# Shaping a nanobody interface against an MmcQ/YjbR family protein

The target is an MmcQ/YjbR family DNA-binding protein from Geodermatophilaceae. Its site combines helices bearing acidic and hydrophobic side chains, an N-terminal loop and a short, arginine-rich strand near the C terminus.

Target sequence: MDVDAAAAAALALPGVTEADHHGRRSFRVGGGKVLATVPADGVLNVLVGEDLAHAVSAQPGVELLWWGQKLSGVRVELALVDAALLDELLQDAWARRAPAALRRPEP

Starting nanobody (VHH): QLQLVESGGGLVQAGGSMRLSCAASGFSSNNRYGWHRQAPGKQRELVAKISNYLTNYDDSVKGRFTISRDNTKNTVYLQMNSLKVEDTAVYYCAAFVFSGGGGYYYWGQGTQVTVSS

Predicted complex (target, then binder):
Amino acid sequence: MDVDAAAAAALALPGVTEADHHGRRSFRVGGGKVLATVPADGVLNVLVGEDLAHAVSAQPGVELLWWGQKLSGVRVELALVDAALLDELLQDAWARRAPAALRRPEP
Amino acid sequence: QLQLVESGGGLVQAGGSMRLSCAASGFSSNNRYGWHRQAPGKQRELVAKISNYLTNYDDSVKGRFTISRDNTKNTVYLQMNSLKVEDTAVYYCAAFVFSGGGGYYYWGQGTQVTVSS
């Protein structure tokens, strides 16, 4: 898929908006926490948890994303990734970063 | 209608095994399920979760509990081995669903697991 399709998938999640981040497209959830960024054409960084990042790191087009010594998520080459994998990545990042008002923490 | 129904709980001796089942009616496209538990006087805690690409466990149950699902039956399982008295709790099945303006947990009514020494 391309970046515009990935953007549409991110924007379909509750409370997600697009904003500029240092000249790059970014996707944020309620109050501005970043869940994904576009560092280059055809590439998406998704700020998933460490467990999911390791679980998908062997998939074609997926690399671990490091910020210094901290594992911060995955880098995805969108041409090599299908919608099902991208949806799982975006949903994980959303669940980790969304404010309480968008999440039902209890029944 | 969306419904989660747990079964398989009961009384078991320490060291024993038990399998919990969760029938997930109306969740045919959902891929995010979990088992939580609540012991008397404690907060509900995550035990295990499953999605298309990840299974994850609380440290207290790693190596003893296994979450799985059968998509053809829309059923989620928790296999519990080497049970300990401290595993005694009400166990709840959960589904996490994106709907309307947010993400929502749906919960079952719970099934009691009692581990005797």

All structures and outcomes here are computed predictions; none comes from an experiment. Numbering is sequential along each chain, not an antibody scheme.

Initially, the binder's CDR1 and CDR2 meet the helices, with its Arg32 hydrogen-bonding to target Glu88 and Gln91, while CDR3 reaches target Pro14, Trp94 and the strand. Each variant is built from and compared with the baseline, the best design so far.

## 1. Leu54His/Gly102Val/Tyr105Lys

In CDR2, Leu54 rests against target Asp51 and Leu52. In CDR3, Gly102 grazes target Pro14, Trp94 and Leu102, and Tyr105 grazes target Arg104. The variant is far less likely to bind, by the model. No reliable pose emerges, so the cause cannot be traced to one mutation.

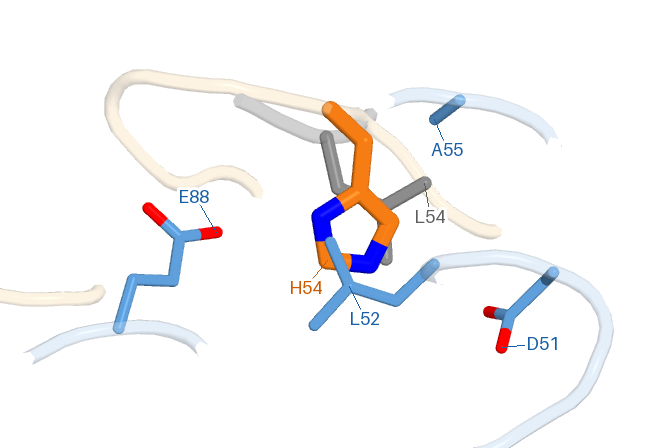
Leu54His beside target Asp51, Leu52, Ala55 and Glu88, with the old side chain gray, the new one orange and target residues blue. Here and below, any dashes link polar atoms that lie close in one sampled model; the text counts only contacts that most of the models share.

## 2. Ser51Gly

Ser51 of CDR2 hydrogen-bonds to target Glu88. With glycine, predicted binding is much weaker, and the binder cannot be placed with confidence. This position probably needs a side chain to meet the glutamate or steady the loop.

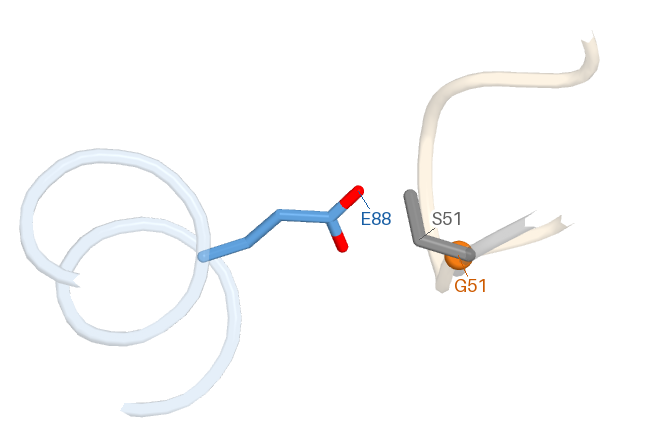
Ser51Gly beside target Glu88.

## 3. Tyr53Ile

Tyr53 of CDR2 lies against target Val56, Leu85 and Glu88. Isoleucine makes binding far less likely in the model, which finds no dependable pose. Hydrophobicity alone seems insufficient: a short, branched side chain may not span these helices as the ring does.

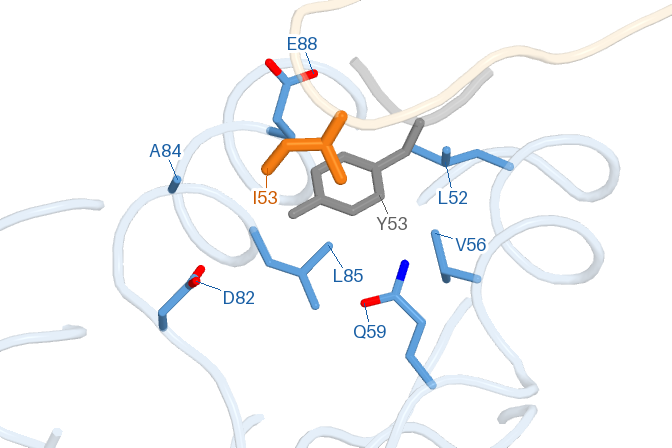
Tyr53Ile among target residues including Val56, Leu85 and Glu88.

## 4. Ser99Gly/Gly101Asp

In CDR3, Ser99 has no lasting contact, and Gly101 brushes target Pro14 and Leu102. The variant is predicted to bind more tightly and becomes the baseline. Gly99 now grazes target Pro14, while Asp101 keeps its predecessor's light contacts. These explain little, though altered loop flexibility or negative charge near the target's arginines might help.

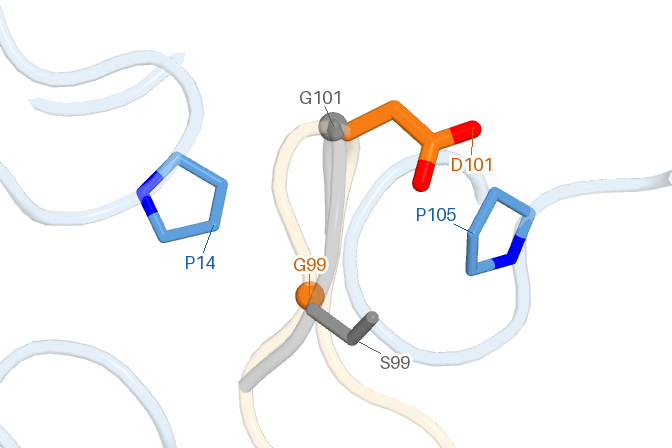
Ser99Gly/Gly101Asp with target Pro14 and Pro105.

## 5. Asn31Asp/Thr55Ile/Asn56Ser

Asn31 of CDR1 skims target Glu88; in CDR2, Thr55 has no regular partner and Asn56 hydrogen-bonds to target Asp51. Predicted binding is essentially unchanged, and the baseline stays. Ser56 keeps the hydrogen bond. Binder Arg32 and Lys49 gain salt bridges to target Glu88 and Asp51, respectively, while binder Asn52 loses its backbone bond to that glutamate. Gains and losses may cancel.

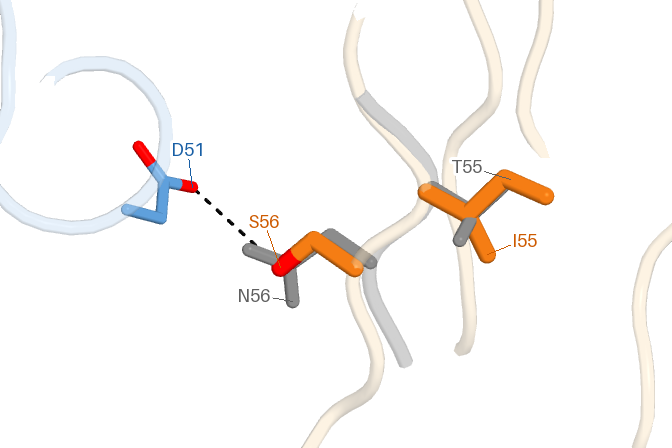
Thr55Ile/Asn56Ser with target Asp51.

## 6. Gly100Tyr/Gly103Glu/Tyr105Asp

Within CDR3, Gly100 brushes target Pro14, Gly103 shares a backbone hydrogen bond with target Leu102, and Tyr105 grazes target Arg104. This combination is predicted to bind more weakly. Glu103 meets target Trp94, and both new acidic residues add backbone bonds to the target's C-terminal stretch. However, binder Arg32 releases target Gln91, and binder Phe96 leaves the tryptophan, losses that may outweigh the added pairing.

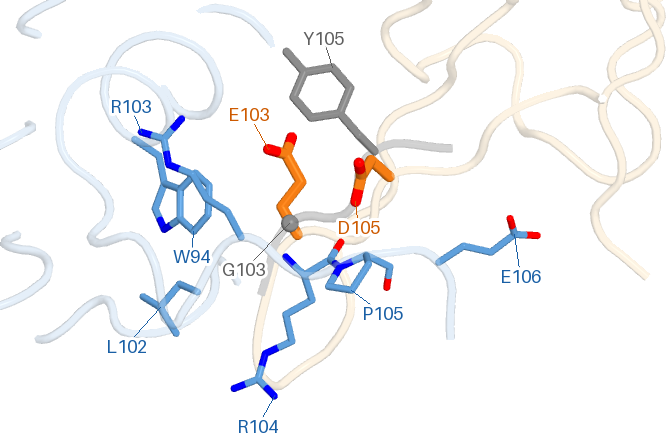
Gly103Glu/Tyr105Asp with target Trp94 and Leu102 through Glu106.

## 7. Tyr53Val/Gly99Trp/Gly102Val

Binder Tyr53 covers target Val56, Leu85 and Glu88, while both CDR3 glycines lightly touch target Pro14. The model finds binding far less likely and settles on no convincing pose. Losing the tyrosine could suffice, as variant 3 suggests, although bulkier residues may also strain CDR3.

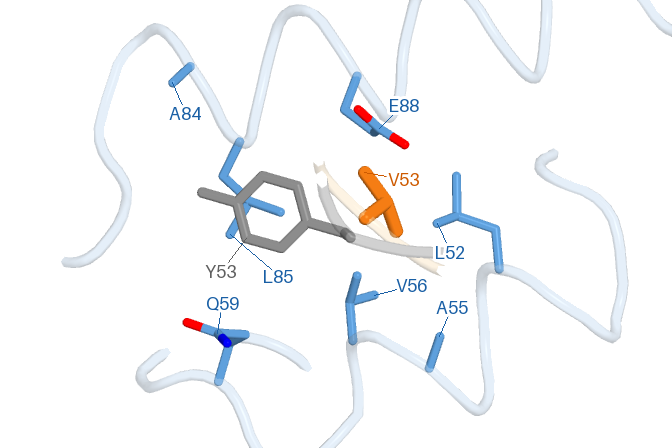
Tyr53Val, laid onto the earlier design's pose, near target Val56, Leu85 and Glu88.

## 8. Leu54Tyr/Tyr104Trp/Tyr105Glu

Binder Leu54 contacts target Asp51 and Leu52; CDR3's Tyr104 and Tyr105 skim target Pro105 and Arg104, respectively. Much weaker binding is predicted. Yet Tyr54 adds target Ala55, Trp104 settles against target Arg104 and Pro105, and Glu105 forms backbone bonds with target Arg104 and Glu106. The contacts do not account for the decline.

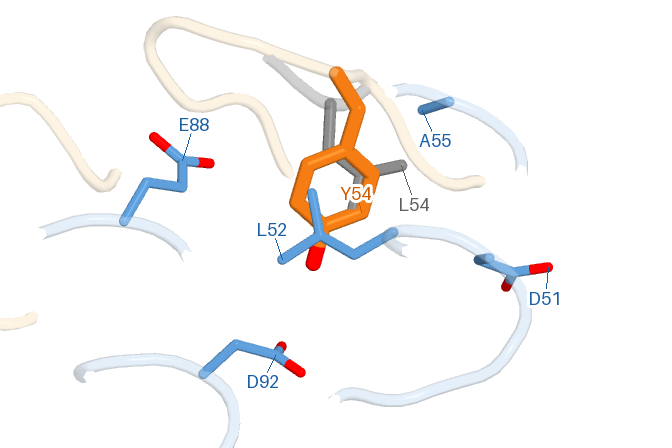
Leu54Tyr with target Asp51, Leu52, Ala55, Glu88 and Asp92.

## 9. Phe96Thr

Phe96, early in CDR3, leans on target Trp94. The threonine variant is predicted to bind far more weakly. Thr96 finds no stable partner, and binder Arg32 loses its hold on target Gln91. A small polar residue probably leaves the tryptophan poorly covered when nothing else compensates.

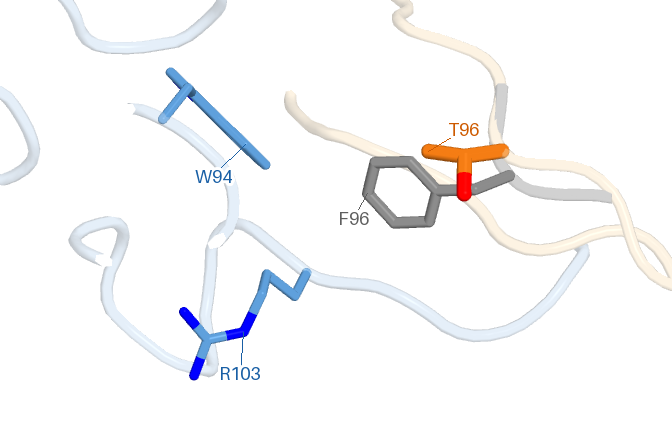
Phe96Thr beside target Trp94 and Arg103.

## 10. Leu54Ile/Phe98Val/Gly103Glu

Binder Leu54 touches target Asp51 and Leu52. In CDR3, Phe98 nestles among target Leu13, Pro14, Gln91 and Trp94, and Gly103 bonds to the backbone of target Leu102. By the model, binding becomes far less likely. Ile54 preserves its contacts, but Val98 retains only target Pro14 and Gln91. Glu103 again meets target Trp94 as binder Phe96 loses it. The missing ring at position 98 is a plausible cause, though it is not isolated.

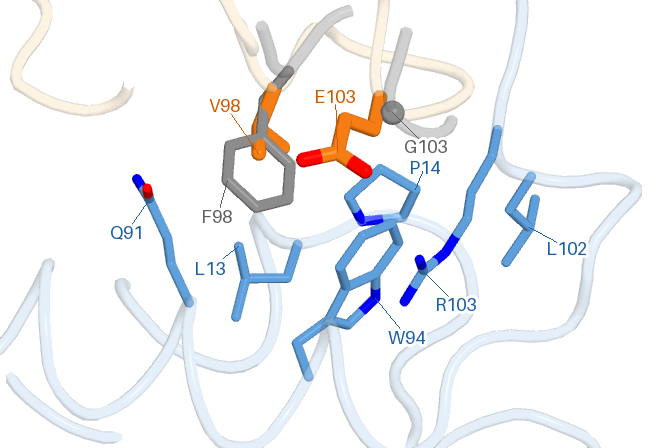
Phe98Val/Gly103Glu with target Leu13, Pro14, Gln91, Trp94, Leu102 and Arg103.

## 11. Gly100Arg/Asp101Asn

Both CDR3 residues graze target Pro14, and Asp101 also brushes target Leu102. The variant is about as likely to bind, by the model, and is not retained. Contacts remain faint, with Asn101 additionally skimming target Arg104. Negative charge here therefore seems dispensable.

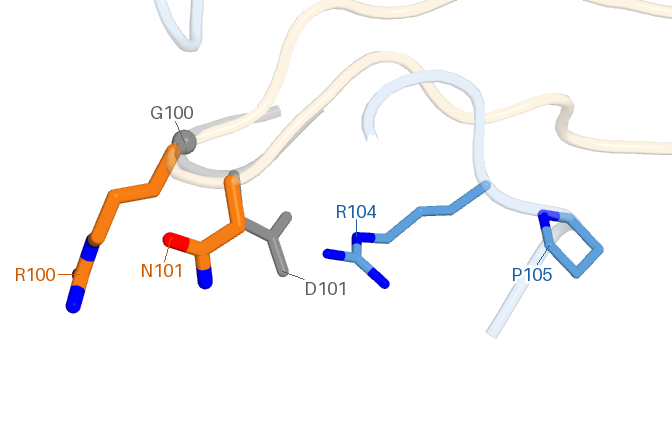
Gly100Arg/Asp101Asn near target Arg104 and Pro105.

## 12. Tyr105Glu

Tyr105 of CDR3 only just reaches target Arg104. With glutamate, predicted binding tightens, giving a new baseline. Glu105 lightly touches target Arg104 and Glu106, and the latter gains packing from binder Tyr106 and a backbone hydrogen bond from framework Trp107. An acidic residue plausibly suits the basic strand. This result also points toward the other two mutations as the trouble in variant 8.

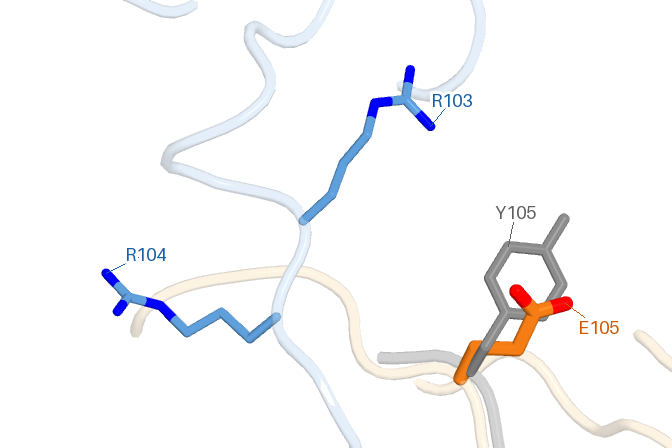
Tyr105Glu beside target Arg103 and Arg104.

## 13. Asn52Leu/Tyr104Thr/Glu105Gln

The backbone of CDR2's Asn52 bonds to target Glu88. In CDR3, Tyr104 rests on target Arg104 and Pro107, and Glu105 grazes target Arg104 and Glu106. Predicted binding weakens sharply. The pose shifts: Leu52 keeps its bond, but Thr104 disengages, binder Asn56 loses target Asp51, and binder Phe96 loses target Trp94. Removing both ring and charge may loosen CDR3's alignment with the strand.

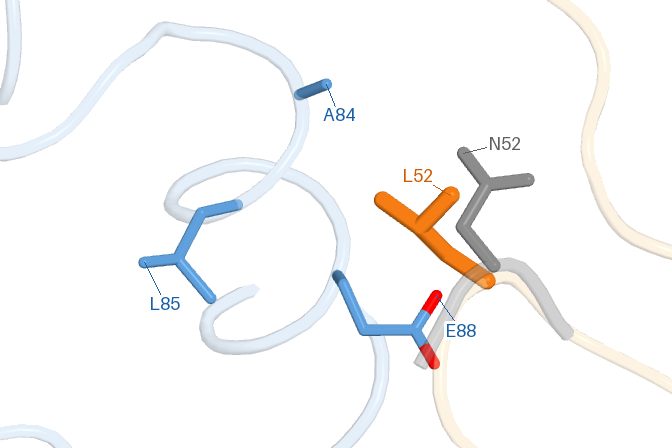
Asn52Leu with target Ala84, Leu85 and Glu88.

## 14. Gly103Ala

Gly103 of CDR3 pairs with the backbone of target Leu102 and Arg104. Alanine leaves predicted binding about level, so the baseline stands. The pairing survives, and Ala103 touches target Trp94 while binder Phe96 loses it, apparently an even trade.

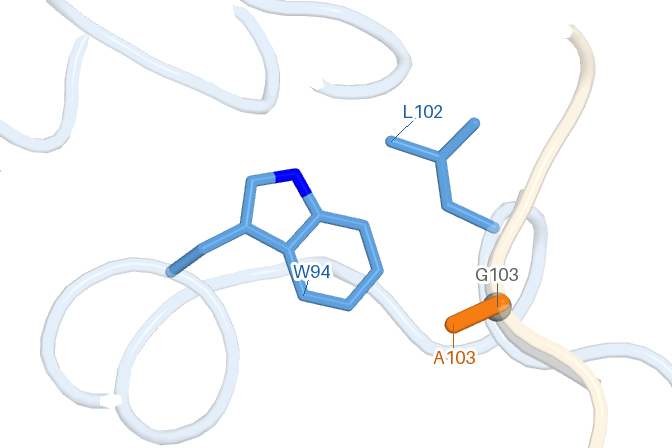
Gly103Ala beside target Trp94 and Leu102.

## 15. Ser51Arg/Phe96Leu/Gly103Ala

Binder Ser51 hydrogen-bonds to target Glu88, binder Phe96 contacts target Trp94, and binder Gly103 pairs with target Leu102 and Arg104. The model rates this variant more likely to bind, and all three mutations are kept. Arg51 lies against target Glu88, Ala103 covers target Trp94, and Leu96 grazes target Arg103. Binder Glu105 gains a salt bridge to that arginine and backbone bonds to target Arg104 and Glu106, although binder Arg32 loses its hydrogen bonds. Since alanine alone is neutral, the gain presumably involves one or both other mutations, perhaps through closer strand pairing.

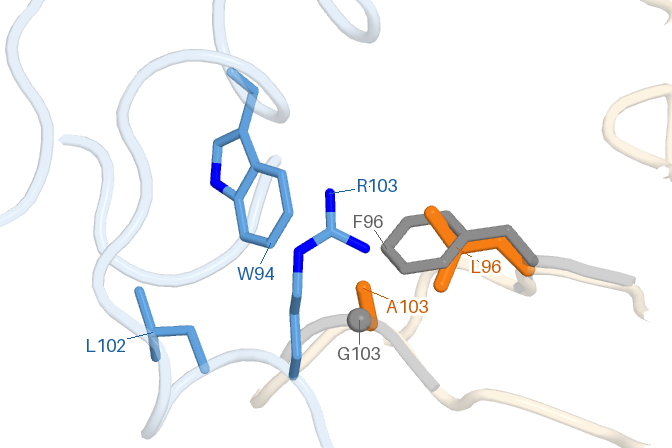
Phe96Leu/Gly103Ala with target Trp94, Leu102 and Arg103.

## 16. Tyr53Thr/Phe98Arg/Tyr104Phe

Three binder rings change: Tyr53 on target Val56, Leu85 and Glu88; Phe98 among target Leu13, Pro14, Gln91 and Trp94; and Tyr104 on target Arg104 and Pro107. Binding is far less likely, by the model, and no trustworthy pose remains. Threonine probably offers too little surface, and arginine brings charge to a largely hydrophobic patch, but their effects cannot be separated.

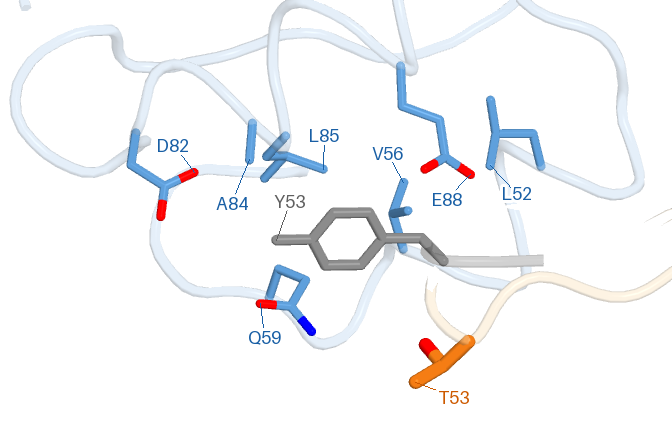
Tyr53Thr among target residues including Val56, Leu85 and Glu88.

## The resulting design and the target's preferences

The best design is variant 15, which carries Ser51Arg/Phe96Leu/Ser99Gly/Gly101Asp/Gly103Ala/Tyr105Glu. It is predicted to bind far more tightly than the starting nanobody, with a confidently modelled interface.

Final sequence: QLQLVESGGGLVQAGGSMRLSCAASGFSSNNRYGWHRQAPGKQRELVAKIRNYLTNYDDSVKGRFTISRDNTKNTVYLQMNSLKVEDTAVYYCAALVFGGDGAYEYWGQGTQVTVSS

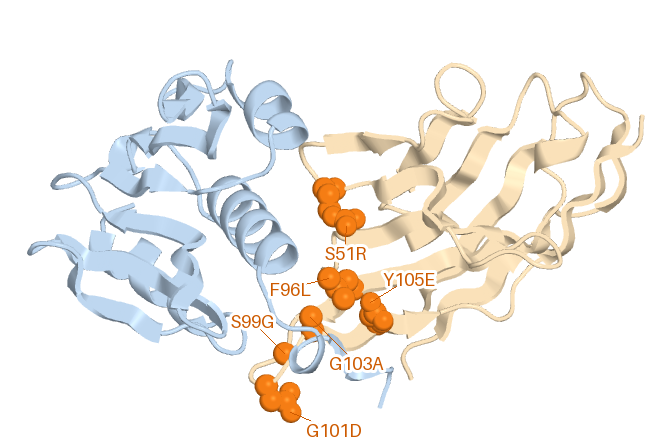
The final complex, with the target pale blue, the binder pale orange and side chains that differ from the start as orange spheres.

The predictions favor aromatic anchors: binder Tyr53 across target Val56, Leu85 and Glu88 and, on evidence from combined mutations only, binder Phe98 beside target Pro14 and Trp94 and binder Tyr104 against target Arg104. In CDR2, they favor a side chain at 51 that reaches target Glu88, leucine at 54, and a small hydrogen-bonding residue at 56 for target Asp51.

CDR3 fares best pairing its backbone with the target strand, with glutamate at 105 facing target Arg103. Binder Asp101 ends up salt-bridged to target Arg104, though its charge seems optional in variant 11. Target Trp94 appears to need nonpolar cover, from binder Phe96 or Ala103.

The predictions argue against glycine at binder position 51, small branched residues at 53 and threonine at 96 without compensation. They also discourage adding bulk merely to gain contacts, since a variant can touch more of this target and still be predicted to bind more weakly.